# Side-chain replacements in an antibody Fv modelled against YeaI

Target, inner membrane protein YeaI of Clostridium scindens (possibly a single domain): MAYKDLLTGLSTRNELEDFMSSHLKNGYSGMLLEIDIHDFRGINLKYGYQMGDRLLKRVAQIAEKMAEGCGVAARIGLDIFAIFFTEEAKREQVYQDYNNKARN

Starting antibody Fv: VH: QVQLLESGGKLVKPGGSLRLSCAASGFTFSKYDMIWIRQAPGKGLEWISYISRSGGTTIYADSLMGRFTISRDNAKNSLYLQMNSLRTEDTAVYYCARTNAIYVNGELALLWIDHWGQGTLVTVSS VL: DIVMTQSPLSLPVTPGEPASISCRSSQSLEFFPGLISLEWYLQKPGQSPQLLIYLVDLRFSGVPDRFSGSGSGTDFTLKISRVEAEDAGVYYCMQSIGGRITFGGGTKVEIK

Predicted structure:
């Protein structure tokens, strides 16, 4: 059964939630990272859905690449993406990169 | 039609103060992060300040040394820049600008400017 | 602060010829691998700047196909495949990592 977002090919919110619940219920840990585009509705209204779709696909490609081999990437809303990292080494790398960039 | 209209630019003596306004129309102002950018005559673009859509977060260029204050009034669809202790180096066209942004875990990661105002000229001279 | 260095400062171009503008940053502009804060703006004579390209290579609404962006890390390029008279103006690159914005010094494209 295909659980994928039609535009981006990423997992859906329900697929991500099921994966996280199973992973955590089995005693493993993870790190959730949320990416949202603001204000995406305004982009569609002013510039049309083609431009908005290109931006969504770009962010989806980034999320998918970051999750490859170490987690799951999903589109969980119109303009919201999530990556759930399961591999400890990748989680640590992402955590350090995020702190260095976002906290400066 | 998205429009940003700056006003309040005029001739001011060094040490003086001036408040710039930016009137927004054609979009839901309260949904957008906003910035001020200036351009000295014949020079490049210099970022001044950022304010989040709620007004809860502000960021300033270090070069301003606390002399400028960004604010917004979402009920009036207006963005403001209070400029104090003005210097001749502050002479510039001042632009307000609307941004789109990517947030990661609720914090601003990066932005781009999708609409610029026309600019208002501030001249600081004795 | 992240320093953005553009080259050349002035670029005279014959109509119909290609143009290439370089922008280099003092630090990586990757917030995450693949998520890169790099934009290009054009300021035509007498006008406010306008967005051409965002996130390295995404063309903004209404921007012609002759404009393309590329790059990664600290080294970025804007290309115009065949320059037209309306492309004259000053081109600026920009980064905004963590909400702290810096612009390149600008590249003036002049039509010969």
């Amino acid at each position: 059964m295909a659980y994928k977002d039609l535009l981006t090919g990423l997992s859906t919110r329900n697929e991500l939630e099921d994966f996280m619940s199973s992973h955590l219920k089995n005693g493993y840990s993870g790190m959730l990272l949320e990416i949202d585009i603001h204000d995406f509705r305004g982009i569609n209204l002013k510039y049309g859905y083609q431009m908005g779709d290109r931006l969504l696909k770009r962010v989806a490609q980034i999320a998918e690449k970051m999750a490859e081999g170490c987690g799951v990437a999903a589109r969980i809303g119109l303009d919201i993406f999530a990556i759930f990292f399961t591999e400890e080494a990748k989680r640590e790398q992402v955590y350090q990169d995020y702190n260095n960039k976002a906290r400066n | 039609q998205v429009q940003l209209l700056e006003s309040g630019g005029k001739l001011v003596k060094p040490g003086g103060s001036l408040r710039l306004s930016c009137a927004a129309s054609g979009f839901t102002f309260s949904k957008y992060d906003m910035i001020w950018i200036r351009q000295a005559p014949g020079k490049g673009l210099e970022w001044i300040s950022y304010i989040s859509r709620s007004g809860g977060t502000t960021i300033y260029a270090d070069s301003l040394m606390g002399r400028f204050t960004i604010s917004r009034d979402n009920a009036k669809n207006s963005l403001y820049l209070q400029m104090n202790s003005l210097r001749t180096e502050d002479t510039a066209v001042y632009y307000c600008a609307r941004t789109n942004a990517i947030y990661v875990n609720g914090e601003l990661a990066l932005l781009w400017i999708d609409h610029w105002g026309q600019g208002t000229l501030v001249t600081v001279s004795s | 602060d992240i320093v953005m260095t553009q080259s050349p400062l002035s670029l005279p171009v014959t109509p119909g010829e290609p143009a290439s503008i370089s922008c280099r940053s003092s630090q990586s502009l990757e917030f995450f691998p693949g998520l890169i804060s790099l934009e290009w703006y054009l300021q035509k004579p007498g006008q406010s700047p306008q967005l051409l390209i965002y996130l390295v290579d995404l063309r903004f609404s209404g921007v012609p196909d002759r404009f393309s962006g590329s790059g990664s890390g600290t080294d970025f390029t804007l290309k115009i495949s065949r320059v037209e008279a309306e492309d004259a103006g000053v081109y600026y690159c920009m980064q905004s990592i963590g909400g702290r914005i810096t612009f390149g010094g600008g590249t003036k494209v002049e039509i010969k």

Heavy- and light-chain residues carry the prefixes H: and L:, target residues have no prefix, and numbering is sequential along each chain. All structures and binding outcomes described here were predicted by computation, and none was measured.

The site comprised a target strand, L32 to H38, and the surrounding helices. In the starting model, CDR-H3 paired with the strand through backbone hydrogen bonds to E34, D36 and H38. CDR-L2 lay against Y47, L55 and R58, while CDR-L1 covered I62, M66, Y98 and K101. Each trial modified the best design up to that point, termed the parent, and was compared with it.

## 1. L:L35->T

The predicted interaction between the target and the L:L35->T variant suffered, and the parent was retained. Both leucine and threonine at this CDR-L1 position rested against I62. Nearby, L:F32 exchanged its contact with L33 for one with V94, and the heavy chain gained hydrogen bonds to D39 and Y98. These contacts did not clearly explain the loss, although a shorter, partly polar side chain may have covered I62 less well.

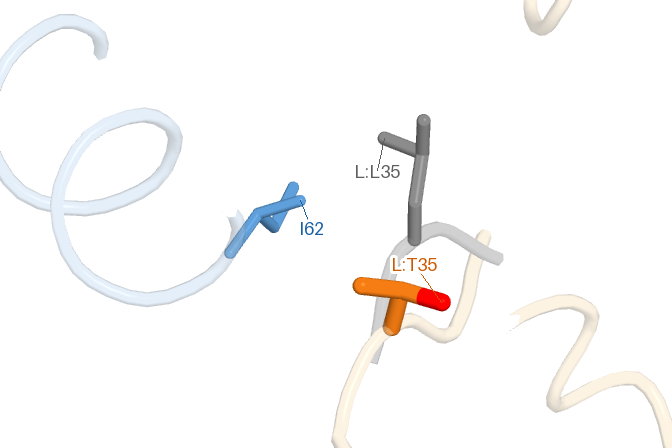
L:L35->T beside I62, with the old side chain in gray, the new one in orange and target residues in blue. Throughout, dashed lines are the polar contacts of just the one model drawn; the text counts only contacts that most of the models share.

## 2. L:P33->L and L:L58->F

Swapping in L:P33->L and L:L58->F left the Fv a far weaker predicted binder, and both were discarded. In the parent, L:P33 in CDR-L1 only grazed I62 and M66, whereas L:L58 in CDR-L2 sat against L55 and R58. The variant could not be placed reliably on the target. Removing proline may have loosened the loop, or phenylalanine may have crowded the helix, but the two effects could not be separated.

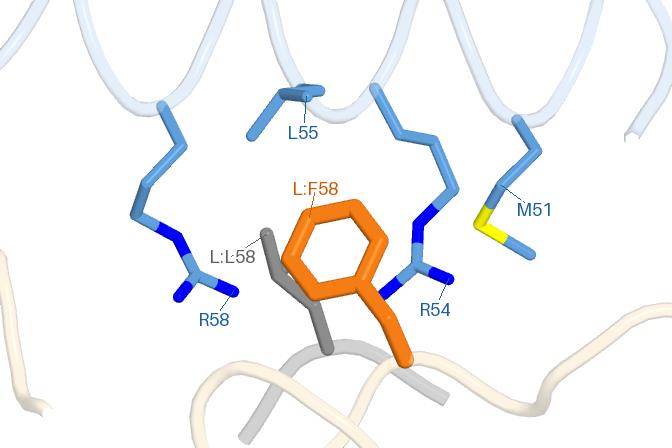
L:L58->F with target residues M51, R54, L55 and R58.

## 3. L:L55->Y

The computed affinity conferred by L:L55->Y trailed that of the parent by a wide margin, so leucine stayed. This CDR-L2 residue had hydrogen-bonded to R58 through its backbone, and the variant gave no dependable binding geometry. Since a backbone bond does not itself require leucine, the larger, rigid ring may simply have lacked room.

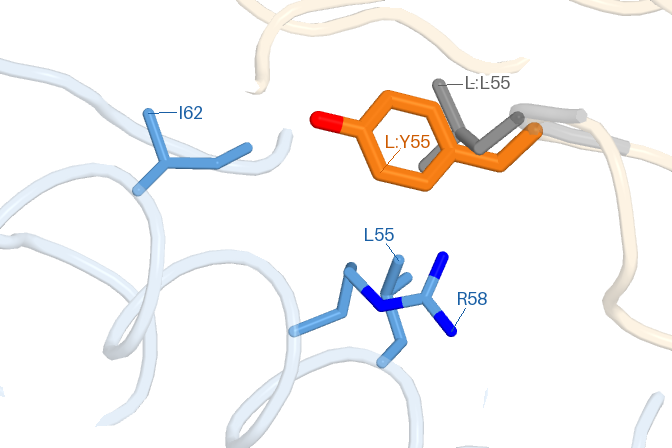
L:L55->Y with target residues L55, R58 and I62.

## 4. H:N100->I and H:Y103->L

The modelled interaction with the target benefited from H:N100->I and H:Y103->L, and this variant became the parent. Both CDR-H3 positions kept their partners. H:I100 lay against I43, as asparagine had, and H:L103 preserved the backbone bond with D36 and the packing against H38. Elsewhere, L:R100 gained contact with N104. Isoleucine plausibly suited the nonpolar I43 better than an amide did, but neither replacement was tested alone.

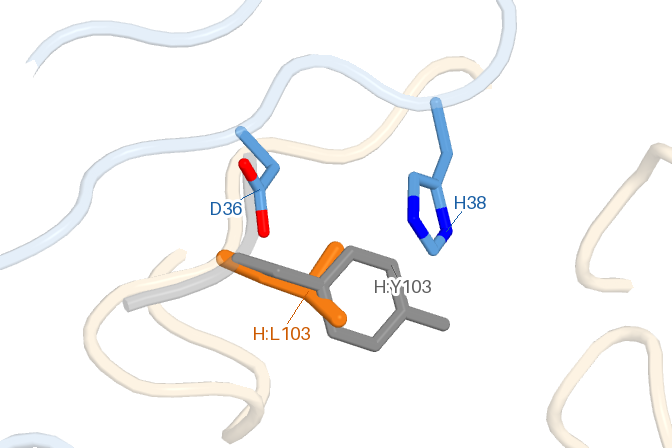
H:Y103->L with target residues D36 and H38.

## 5. L:G34->L

Introducing L:G34->L left the Fv about as good a binder in the prediction, and glycine was kept. Glycine had made marginal contact with I62, whereas leucine reached from CDR-L1 to K65. Leaning on a flexible lysine probably buried too little nonpolar surface to matter.

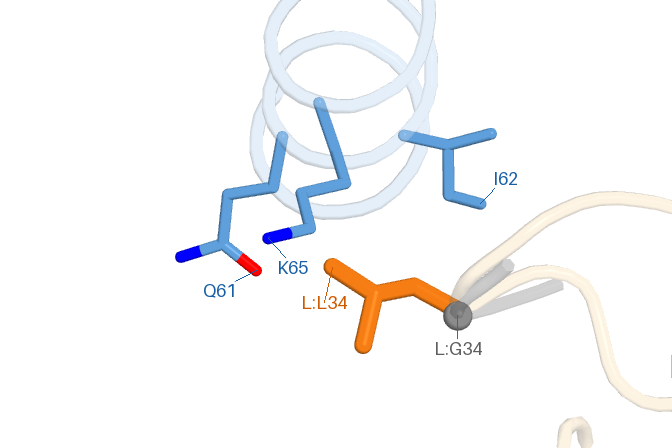
L:G34->L with target residues Q61, I62 and K65.

## 6. L:F31->D

The predicted affinity conferred by L:F31->D exceeded that of the parent, and the replacement was carried forward. Phenylalanine in CDR-L1 had packed against Y98, K101 and A102, which aspartate only brushed in this model. Its neighbours gained contacts: L:E30 formed a salt bridge with K65, L:F32 met V94, and L:P33 met K65. The contact between L:R100 and N104 disappeared. A negative charge near K65 and K101, together with a resettled loop, may have outweighed the lost aromatic packing.

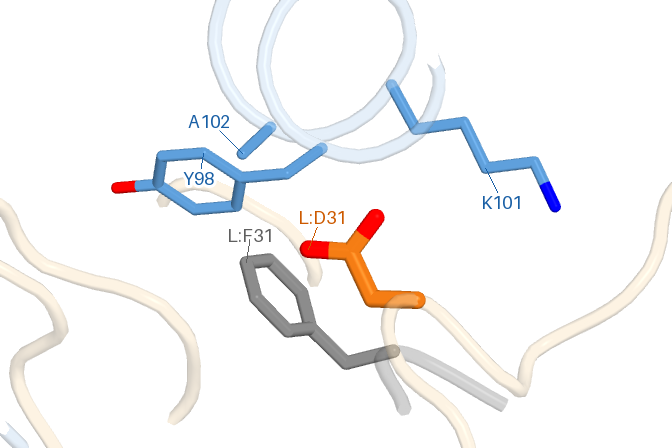
L:F31->D with target residues Y98, K101 and A102.

## 7. L:Y54->S

The computed interaction between the target and the L:Y54->S variant improved, making it the new parent. The framework tyrosine had rested on M51, while serine made no consistent target contact. L:L58 now packed against M51, and K46 gained hydrogen bonds with H:H115 and the backbone of H:D114. Lost in exchange were the contact of H:V2 with K46, a salt bridge from H:E107 to R103 and a hydrogen bond from H:D114 to Y47. The benefit was therefore probably indirect, with the smaller side chain letting surrounding residues settle against the target.

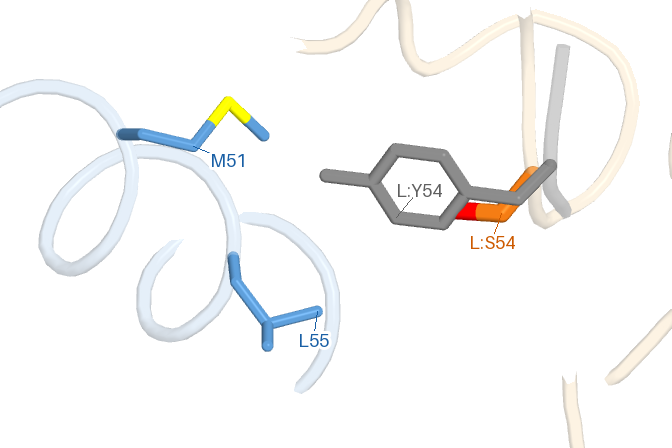
L:Y54->S with target residues M51 and L55.

## 8. H:N105->V

Swapping in H:N105->V made the Fv a weaker predicted binder, and asparagine was retained. Valine preserved the packing against L33 and the backbone pairing with E34, but could not reproduce the hydrogen bond from the asparagine side chain to the E34 backbone. That loss need not have been the cause, since valine also branches close to the main chain and may have fitted this part of CDR-H3 poorly.

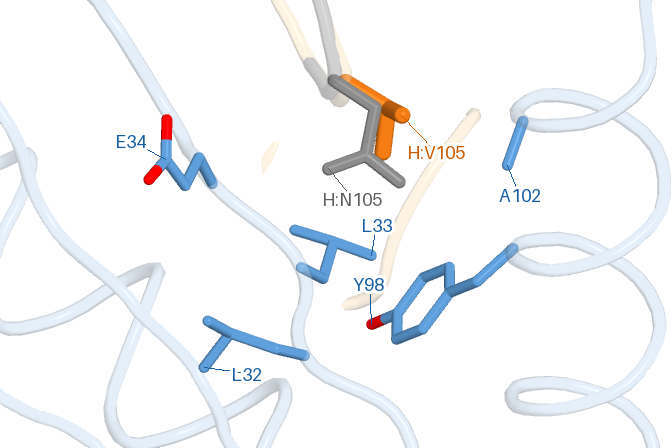
H:N105->V with target residues L32, L33, E34, Y98 and A102.

## 9. L:F60->A

The modelled affinity with L:F60->A fell far below that of the parent, and the replacement was dropped. Phenylalanine in CDR-L2 had engaged I43, Y47 and M51 together, whereas alanine scarcely reached M51. L:S61 also lost its hydrogen bond to the Y47 backbone, and H:V104 its packing against Y98. H:V2 regained contact with K46, but H:R98 brought a like charge near that lysine. The ring apparently anchored the loop on a hydrophobic patch that a methyl group could not cover.

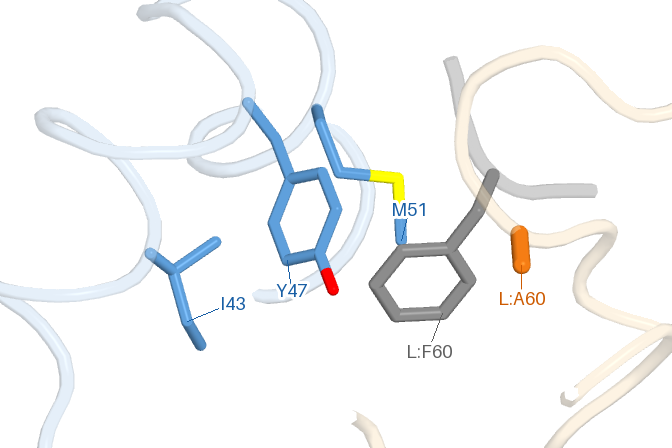
L:F60->A with target residues I43, Y47 and M51.

## 10. H:V104->I and L:D57->A

The predicted interaction was essentially unaffected by H:V104->I and L:D57->A, and neither was adopted. Isoleucine in CDR-H3 matched valine in packing against L33 and Y98 and in its backbone bond to Y98. Alanine in CDR-L2 gave up the salt bridge with R58, while L:L55 gained packing against R58 and L:S61 against M51. Either the salt bridge contributed little, as is common near solvent, or the other changes offset its loss.

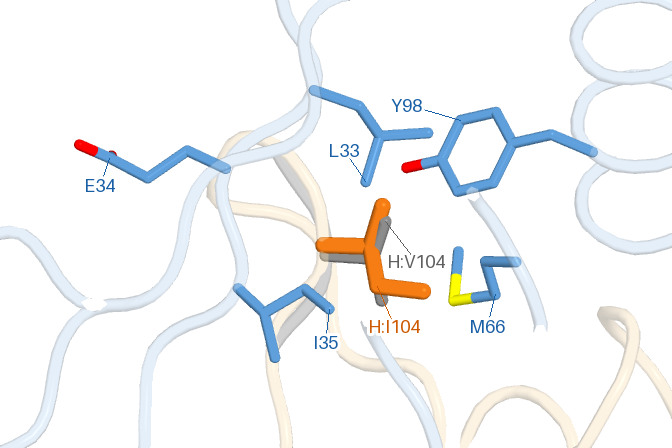
H:V104->I with target residues L33, E34, I35, M66 and Y98.

## 11. H:I102->M and L:L35->V

Introducing H:I102->M and L:L35->V left the Fv a weaker binder in the model, so the parent stood. Methionine in CDR-H3 kept the contact with I37 and added I35. Valine in CDR-L1, however, only skimmed I62 and M66, where leucine had packed, and L:F60 lost contact with I43. Together with trial 1, this suggested that L:L35 needed its reach, although methionine could also have contributed to the loss.

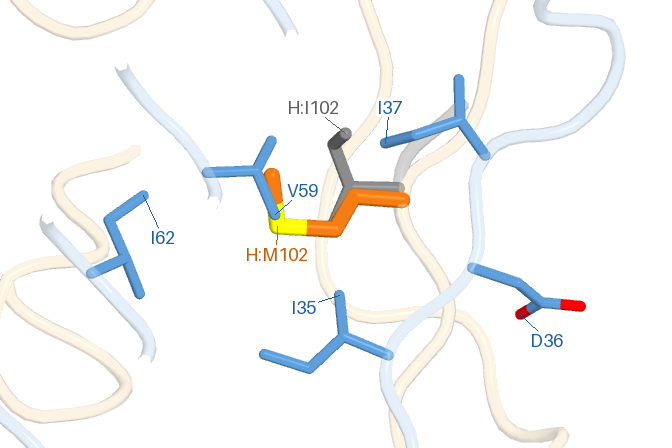
H:I102->M with target residues I35, D36, I37, V59 and I62.

## 12. H:Y32->L

The expected affinity conferred by H:Y32->L roughly equalled that of the parent, which was kept. Leucine maintained the CDR-H1 contact with D39 but lacked the hydrogen bond that tyrosine had made to the G42 backbone. The bond from L:S61 to the Y47 backbone was also lost. Neither bond appeared decisive.

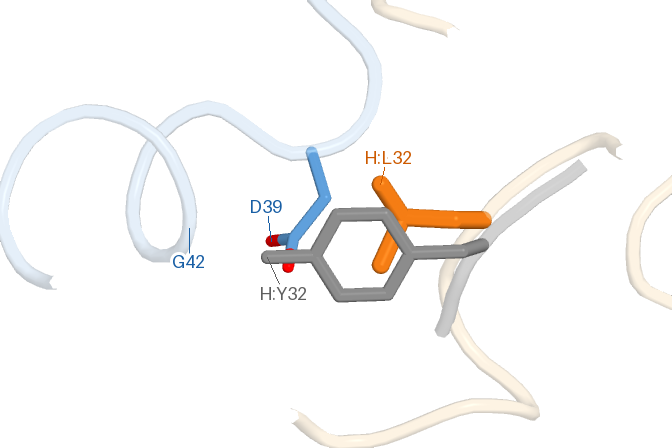
H:Y32->L with target residues D39 and G42.

## 13. H:N105->A and L:F60->Y

With H:N105->A and L:F60->Y, the computed interaction was little changed, and the pair was not carried forward. Alanine kept the backbone pairing with E34 but lost the side-chain hydrogen bond and the contact with L33. Tyrosine still covered Y47 and M51, though not I43, and H:V104 lost its packing against Y98. Unless the replacements offset each other, an aromatic ring sufficed in place of L:F60, and the penalty in trial 8 owed more to the shape of valine than to the missing bond.

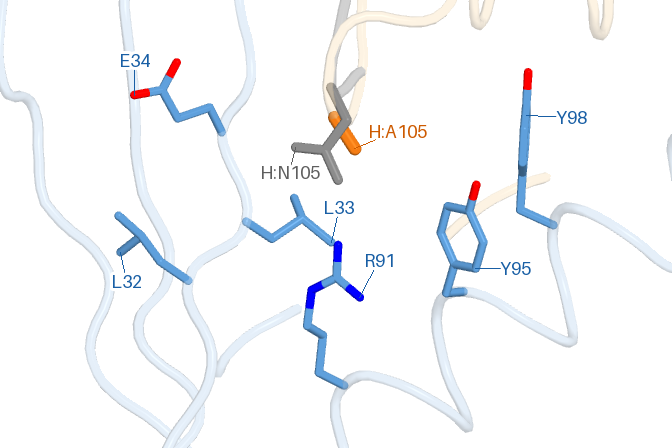
H:N105->A with target residues L32, L33, E34, R91, Y95 and Y98.

## 14. H:I100->F and H:A101->S

Swapping in H:I100->F and H:A101->S gave a predicted binder about as good as the parent, which remained in place. Phenylalanine reached D39 and G42 as well as I43, and serine added a hydrogen bond to the H38 backbone while keeping the main-chain pairing. H:K31 gained a backbone bond to H38, and H:D114 a salt bridge with K46. However, packing was lost between H:K31 and D39, H:L103 and H38, and L:F60 and I43. The gains and losses seemingly cancelled.

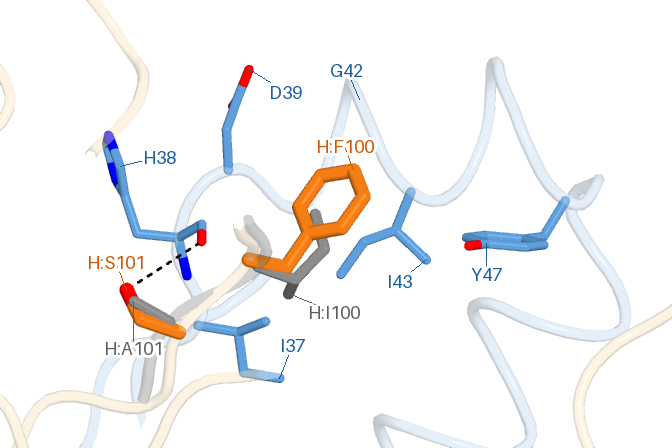
H:I100->F and H:A101->S with target residues I37, H38, D39, G42, I43 and Y47.

## Final design and target preferences

The best design emerged from trial 7 and combined H:N100->I, H:Y103->L, L:F31->D and L:Y54->S. It was predicted to bind far better than the starting Fv, and its interface was modelled with confidence.

Final sequence: VH: QVQLLESGGKLVKPGGSLRLSCAASGFTFSKYDMIWIRQAPGKGLEWISYISRSGGTTIYADSLMGRFTISRDNAKNSLYLQMNSLRTEDTAVYYCARTIAILVNGELALLWIDHWGQGTLVTVSS VL: DIVMTQSPLSLPVTPGEPASISCRSSQSLEDFPGLISLEWYLQKPGQSPQLLISLVDLRFSGVPDRFSGSGSGTDFTLKISRVEAEDAGVYYCMQSIGGRITFGGGTKVEIK

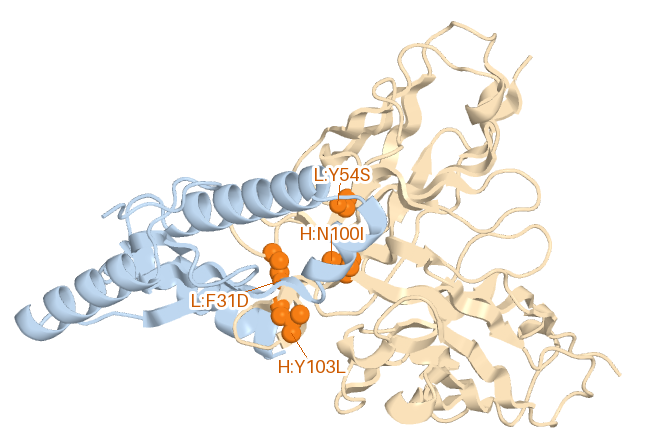
The whole final complex, with the target in pale blue, the binder in pale orange and side chains that differ from the start as orange spheres.

The predictions favored a CDR-H3 that paired with the target strand through the backbones of H:A101, H:L103 and H:N105, with nonpolar side chains at H:I100, H:I102 and H:V104 facing I43, I37 and L33. On the helices, they favored an aromatic ring at L:F60 against Y47 and M51, and the full length of L:L35 against I62 and M66. They also preferred an acidic residue at L:D31, near K101, and a small one at L:S54, even though each replaced a ring that touched the target.

The models argued against removing the L:F60 ring, shortening L:L35, placing tyrosine at L:L55 or valine at H:N105, and combining L:P33->L with L:L58->F. Additional contacts alone did not reliably improve predicted binding, which appeared to depend more on how well each side chain fitted its surroundings.